Interviewer: The target is a RidA family protein from Pseudomonadota: MSDIQRLRSGARASQVVISGQRIETAGLVAKCTDKGITEQTSCVLEQLEQLLEEAGADKNRIIRVQIWLANMQDFEAMNQVYDAWVKEIDKPARACVGAQLATPDYLIEIQATAVVN

The starting design is a 78-residue minibinder: NRLFSRLPSEEARERYRSIPGLEEAVRLAEEARKTRDPAEIERAHDLLDEVYFGNLGAVPDPREFRRFFARLMARLYS

Predicted complex (target, then binder):
Amino acid sequence: MSDIQRLRSGARASQVVISGQRIETAGLVAKCTDKGITEQTSCVLEQLEQLLEEAGADKNRIIRVQIWLANMQDFEAMNQVYDAWVKEIDKPARACVGAQLATPDYLIEIQATAVVN
Amino acid sequence: NRLFSRLPSEEARERYRSIPGLEEAVRLAEEARKTRDPAEIERAHDLLDEVYFGNLGAVPDPREFRRFFARLMARLYS
């Protein structure tokens, strides 16, 4: 039986939950919301890598990525950043859909599942 | 998680000593850790993020920089 670990727990949620070897992240949004889709995507992907590092993994260990875009017209610009980001790794399963995010300043939200090293 | 709450090595801290704002962010994070006040933890978290994202593009080893900040963040929440 595996233990459950939680990283960066707050009042409402943890940023990471590890169950056995499986890692689940919270939905991640940009820290600097005055930036456009390219910068917000880069910010969120870097946050994801930081969480994975803390959890004992890296982006090569991601198995699933869920992406929500506030505006699907941003799909191609987001993919330019994302495609460069996954260029040298085995690709995760991915879904990308439109959604109304928690505030209008958020253009993208990403959540991932990974496996510890 | 006790394993992830250790201070970064002396060598790693020396490497980044000159990064603007890092010394203050670490100090605030240690104070927040001692008080366990959620508002102070949130402020320290935000400052660490500001330093991280503000300098990530200028460091010679971004992966090592990410590991350094992952340890600082883990310690803040320990």
């Amino acid at each position: 039986m595996s233990d459950i670990q939680r990283l960066r727990s707050g009042a409402r949620a943890s940023q990471v939950v590890i169950s056995g070897q499986r890692i689940e992240t919270a939905g991640l949004v940009a820290k600097c919301t005055d930036k456009g889709i390219t910068e917000q995507t880069s910010c969120v992907l870097e946050q994801l890598e930081q969480l994975l590092e803390e959890a004992g993994a890296d982006k090569n260990r991601i198995i699933r990525v869920q992406i929500w875009l506030a505006n699907m017209q941003d799909f191609e610009a987001m993919n330019q950043v994302y495609d460069a980001w996954v260029k040298e790794i085995d690709k995760p399963a991915r879904a990308c859909v439109g959604a109304q995010l928690a505030t209008p300043d958020y253009l993208i939200e990403i959540q991932a599942t990974a496996v510890v090293n | 998680n006790r394993l992830f709450s250790r201070l970064p090595s002396e060598e790693a801290r020396e490497r980044y000593r000159s990064i603007p704002g890092l010394e203050e962010a670490v100090r605030l994070a240690e104070e927040a850790r001692k008080t366990r006040d959620p508002a102070e933890i949130e402020r320290a978290h935000d400052l660490l993020d500001e330093v991280y994202f503000g300098n990530l593009g200028a460091v010679p080893d971004p992966r090592e920089f990410r590991r350094f900040f992952a340890r600082l963040m883990a310690r803040l929440y320990s």

Where do they meet?

Designer: Mainly along an acidic target helix carrying E46, E49, Q50, E53 and E54, with the target's Q5, R8 and K31 nearby. The binder faces this site with its third and fourth helices and its N-terminal loop. Every structure and effect on binding here is a model's prediction, presumably a reasonable guess, and none is measured.

Interviewer: What happens with F69→L + A74→G, in the binder's fourth helix?

Designer: The calculation disfavors the pair. F69 only grazes the target's Q50, and A74 rests against its E54. After the edits, the model cannot place the binder reliably. Glycine may loosen the helix, but either edit could be responsible.

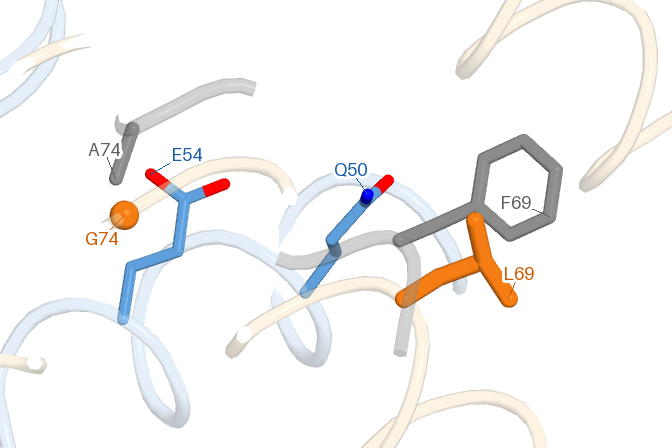
F69→L + A74→G near target Q50 and E54, with old side chains gray, new ones orange and target residues blue. Throughout, dashed lines are the polar contacts of just the one model drawn; a bond that most other predictions lack is treated as absent in the text.

Interviewer: And R66→V + F69→L?

Designer: Also disfavored, again with an uncertain pose. R66, on the same helix, forms salt bridges with the target's E46 and E49 and lies against Q50 and E53. Valine lacks that charge and reach, though its effect isn't isolated.

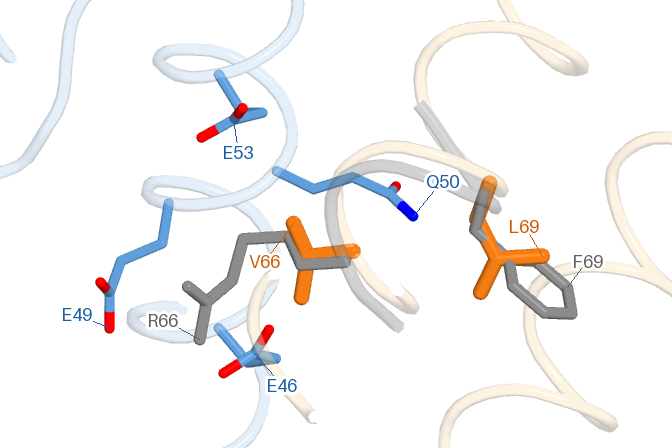
R66→V + F69→L, overlaid on the earlier pose, with target E46, E49, Q50 and E53.

Interviewer: What about F69→E alone?

Designer: It is disfavored, and no dependable pose emerges. Replacing a hydrophobic ring with a negative charge near an acidic surface is plausibly costly.

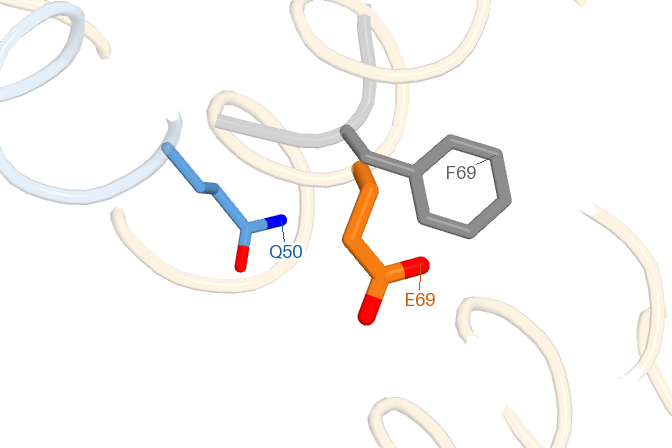
F69→E beside target Q50.

Interviewer: How does H45→A + D49→E fare, in the third helix?

Designer: The calculation is indifferent, so the starting design stays. The longer glutamate keeps the salt bridge to the target's K31 and adds one to R8. Alanine gives up histidine's faint contacts with both, and the binder's N1 loses its hydrogen bond to target Q5.

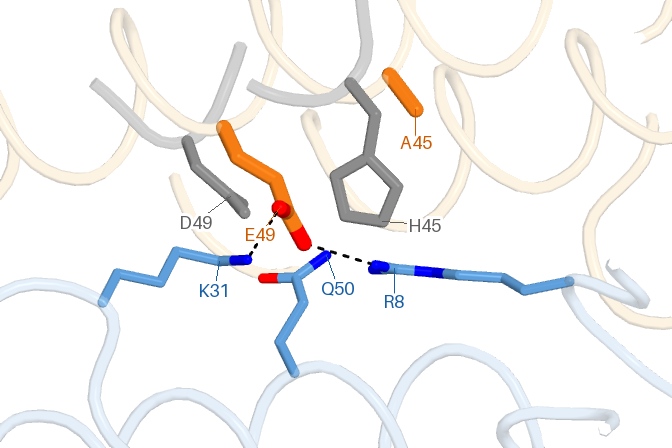
H45→A + D49→E with target R8, K31 and Q50.

Interviewer: And M73→Q?

Designer: That is disfavored. M73, in the fourth helix, leans on the target's R8, while glutamine leaves the pose unresolved. A polar amide may suit this spot less than a hydrophobic side chain.

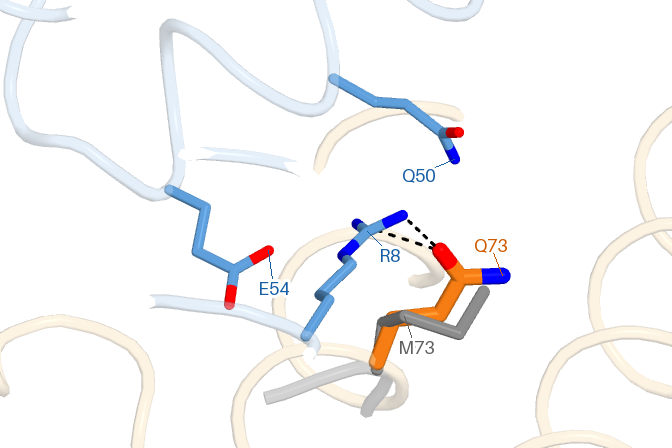
M73→Q with target R8, Q50 and E54.

Interviewer: What does F69→I do?

Designer: The calculation disfavors it and finds no trustworthy placement. Phenylalanine's light touch on target Q50 hardly explains that, and hydrophobicity alone seems insufficient here.

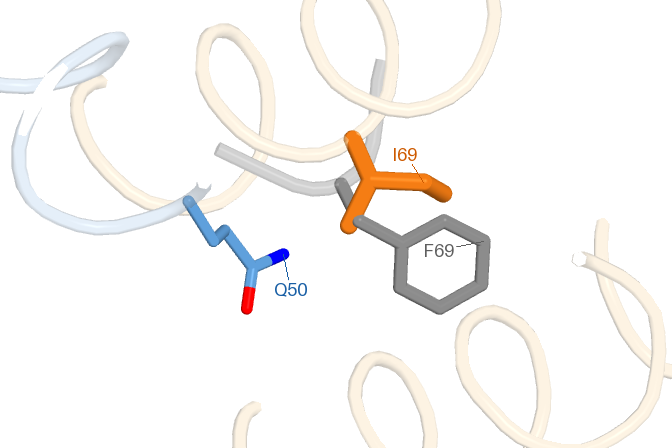
F69→I beside target Q50.

Interviewer: What about H45→Q + L56→I?

Designer: The pair is favored and becomes the best design so far. Q45 still brushes the target's R8, and I56, in the loop after the third helix, sits against target E46 as leucine does. Elsewhere, the binder's D49 gains a salt bridge to R8 and a hydrogen bond to Q50. The benefit may be indirect, and neither edit can claim it alone.

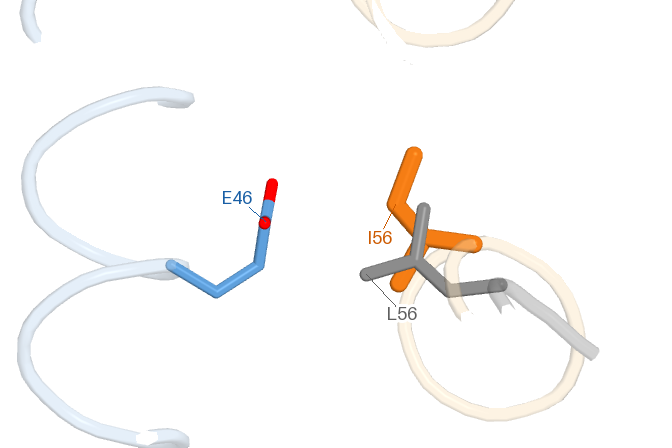
L56→I beside target E46.

Interviewer: On top of that, F4→Y + L7→P in the N-terminal loop?

Designer: Favored by the calculation, so both carry forward. Neither original residue holds a steady contact. Tyrosine lies against the target's E53 and hydrogen-bonds to it, which its added hydroxyl makes possible. Proline stays clear of the target but might stiffen the loop, so the credit could be shared.

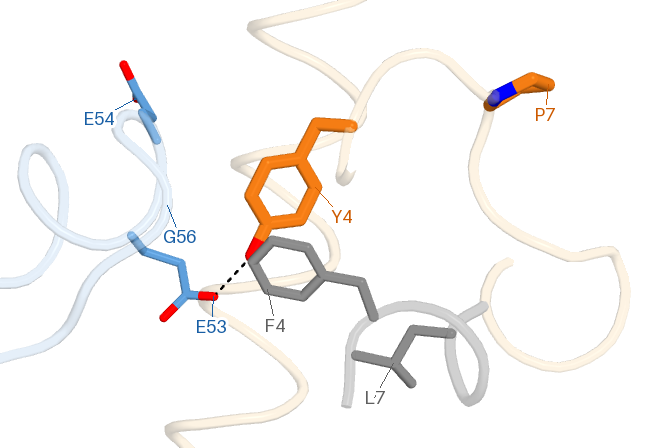
F4→Y + L7→P, with the old binder overlaid on the new pose, near target E53, E54 and G56.

Interviewer: And M73→I?

Designer: The calculation favors it, and it stays. Methionine by now touches the target's R8 and E54, and isoleucine does likewise. The binder's N1 settles against target L7 and its Y4 against E54, although D49 loses its links to R8 and Q50. A less flexible hydrophobic side chain may fit better against the carbon stems of those charged residues.

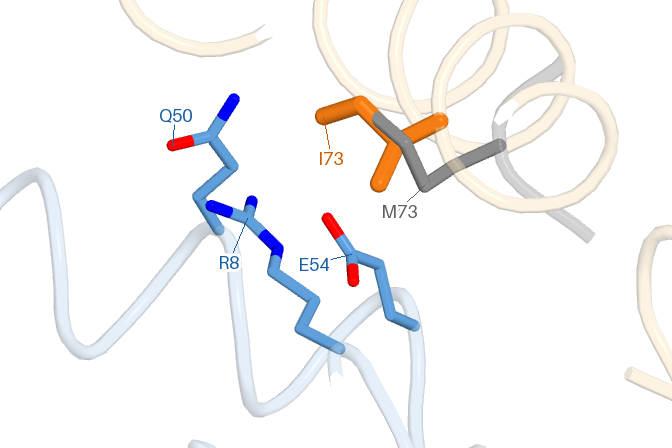
M73→I with target R8, Q50 and E54.

Interviewer: What comes of Y52→R, in the third helix?

Designer: It is favored, giving a new best design so far. Tyrosine's hydrogen bond to the target's E46 becomes a salt bridge, and arginine also hydrogen-bonds to Q50. That pairing probably outweighs the like charge of nearby target R8. Meanwhile the binder's D49 switches from target K31 to R8, and its D46 takes over K31.

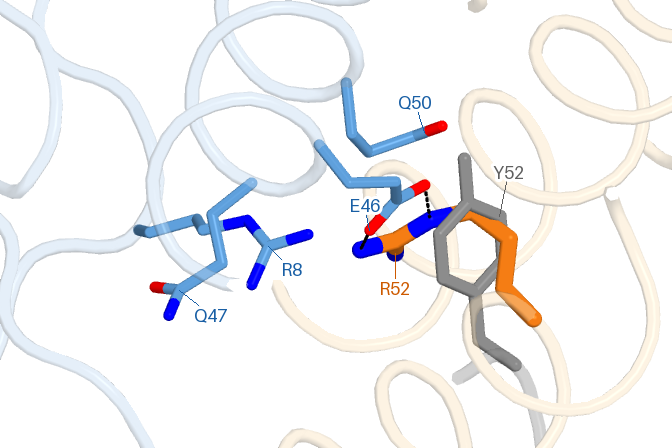
Y52→R with target R8, E46, Q47 and Q50.

Interviewer: And next door, F53→H?

Designer: This edit is favored and kept. Histidine preserves phenylalanine's fit against the target's C43 and E46 and adds a hydrogen bond to E46, so a polar ring seems to suit the spot. The binder's R52 loses its hydrogen bond to Q50, but N1 engages target L7 and the backbone of E54, and R2 pairs with target D3.

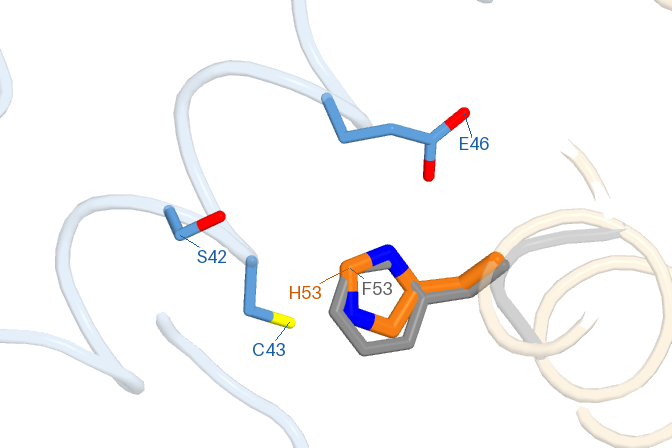
F53→H with target S42, C43 and E46.

Interviewer: What about F69→H?

Designer: The calculation strongly disfavors it. Histidine only skims the target's R8, Q50 and E54, the binder shifts, and those N1 and R2 contacts disappear. Phenylalanine may support the binder's own packing in a way a smaller, polar ring cannot.

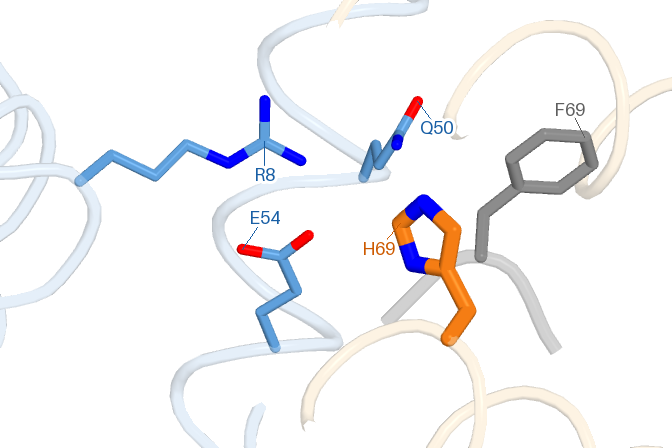
F69→H with target R8, Q50 and E54.

Interviewer: How does L3→Q + Y4→A compare with the best design so far?

Designer: It is disfavored. L3 lightly touches the target from E53 to G56, while Y4 hydrogen-bonds to E53 and lies on E54. Neither replacement keeps a steady contact, and the binder's N1 and R2 lose contacts too, suggesting the loop grips as a unit.

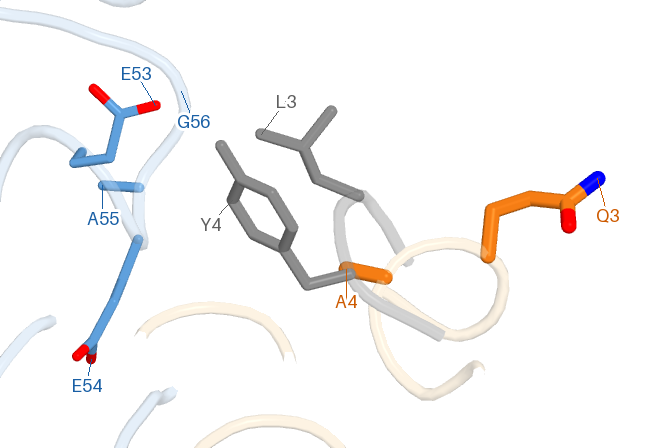
L3→Q + Y4→A with target E53, E54, A55 and G56.

Interviewer: And R52→D?

Designer: Heavily disfavored by the calculation. The salt bridge to the target's E46 vanishes, aspartate scarcely reaches Q50, and the binder's R66 also loses some of its hold on E46. A short acidic side chain is probably a poor partner for that glutamate.

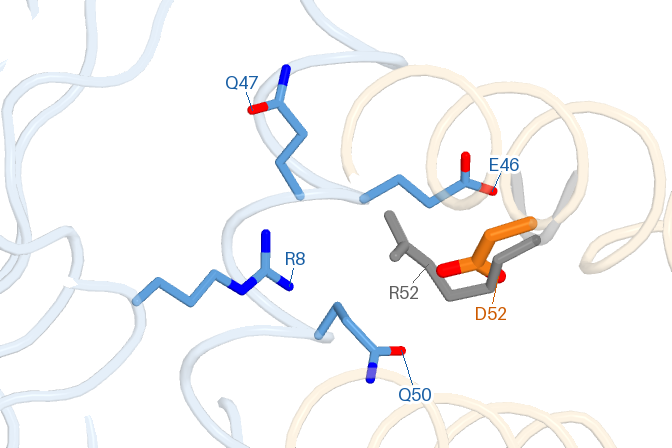
R52→D with target R8, E46, Q47 and Q50.

Interviewer: What happens with N1→L + F69→S?

Designer: The calculation disfavors this combination. Leucine gives up asparagine's contact with the target's L7 and its hydrogen bond to the E54 backbone, merely brushing Q5. Serine grazes Q50 as phenylalanine does, but has far less bulk. Either edit could contribute.

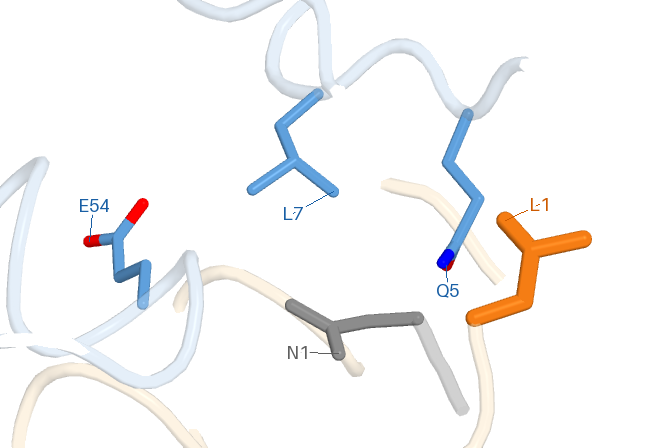
N1→L with target Q5, L7 and E54.

Interviewer: And F69→A by itself?

Designer: It is strongly disfavored. Alanine has no steady target contact, and the pose moves, breaking N1 and R2 contacts and bringing the binder's D49 near the like-charged target E54. This again suggests that the ring matters for the binder's shape.

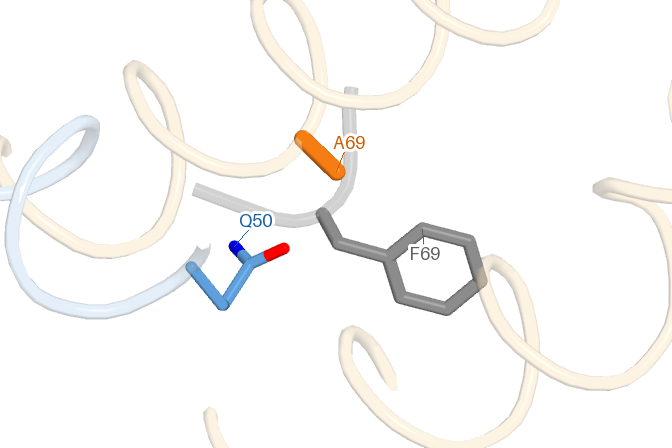
F69→A beside target Q50.

Interviewer: What about R2→Y + R52→F?

Designer: The calculation disfavors that by a wide margin. Y2 loses arginine's salt bridge to the target's D3 and its backbone hydrogen bond to Q5. F52 still lies against Q50 but cannot pair with target E46, and the binder's H53 and R66 lose hydrogen bonds to that glutamate. Both edits remove a positive charge, and their effects can't be separated.

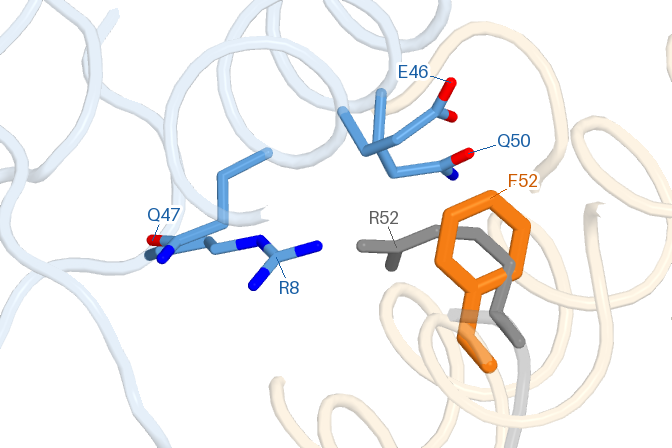
R52→F with target R8, E46, Q47 and Q50.

Interviewer: And D46→N, in the binder's third helix?

Designer: It is neither favored nor disfavored, so aspartate stays. Its salt bridge to the target's K31 fades to a glancing contact, which suggests that bridge contributes little.

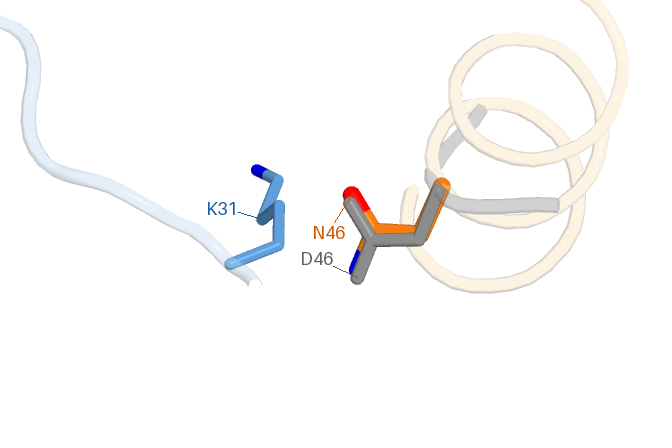
D46→N beside target K31.

Interviewer: Which design is best overall?

Designer: The one carrying F4→Y + L7→P + H45→Q + Y52→R + F53→H + L56→I + M73→I. The calculation strongly favors it over the start and is confident of its interface. Its sequence is: NRLYSRPPSEEARERYRSIPGLEEAVRLAEEARKTRDPAEIERAQDLLDEVRHGNIGAVPDPREFRRFFARLIARLYS

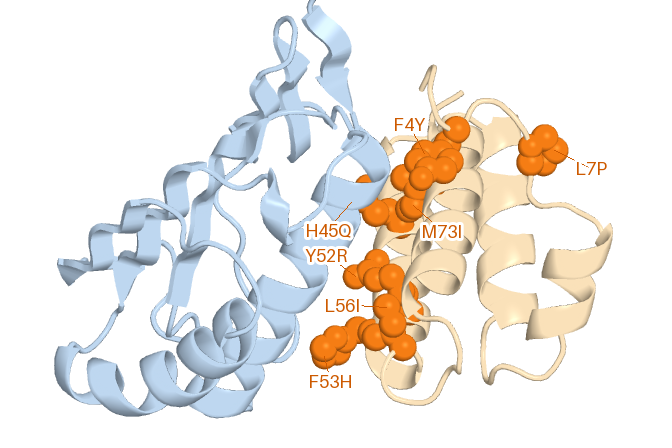
The final complex, with the target pale blue, the binder pale orange and the changed side chains as orange spheres.

Interviewer: What does this target want from a binder?

Designer: The predictions favor positive charges and hydrogen-bond donors around the target's E46: arginine at binder position 52 and histidine at 53, alongside R66, which also reaches target E49. They favor hydrophobic isoleucine at 73, against the target's R8 and E54. In the N-terminal loop, the favored design uses N1, R2 and Y4 to hold the target's D3, Q5, L7, E53 and E54, though none is tested alone.

They also favor keeping phenylalanine at 69, since every design replacing it is disfavored despite its slight contact with the target. The things to avoid are an acid at 52, a polar amide at 73, and stripping the arginines or the loop's contacting side chains. The salt bridge to target K31 appears more negotiable.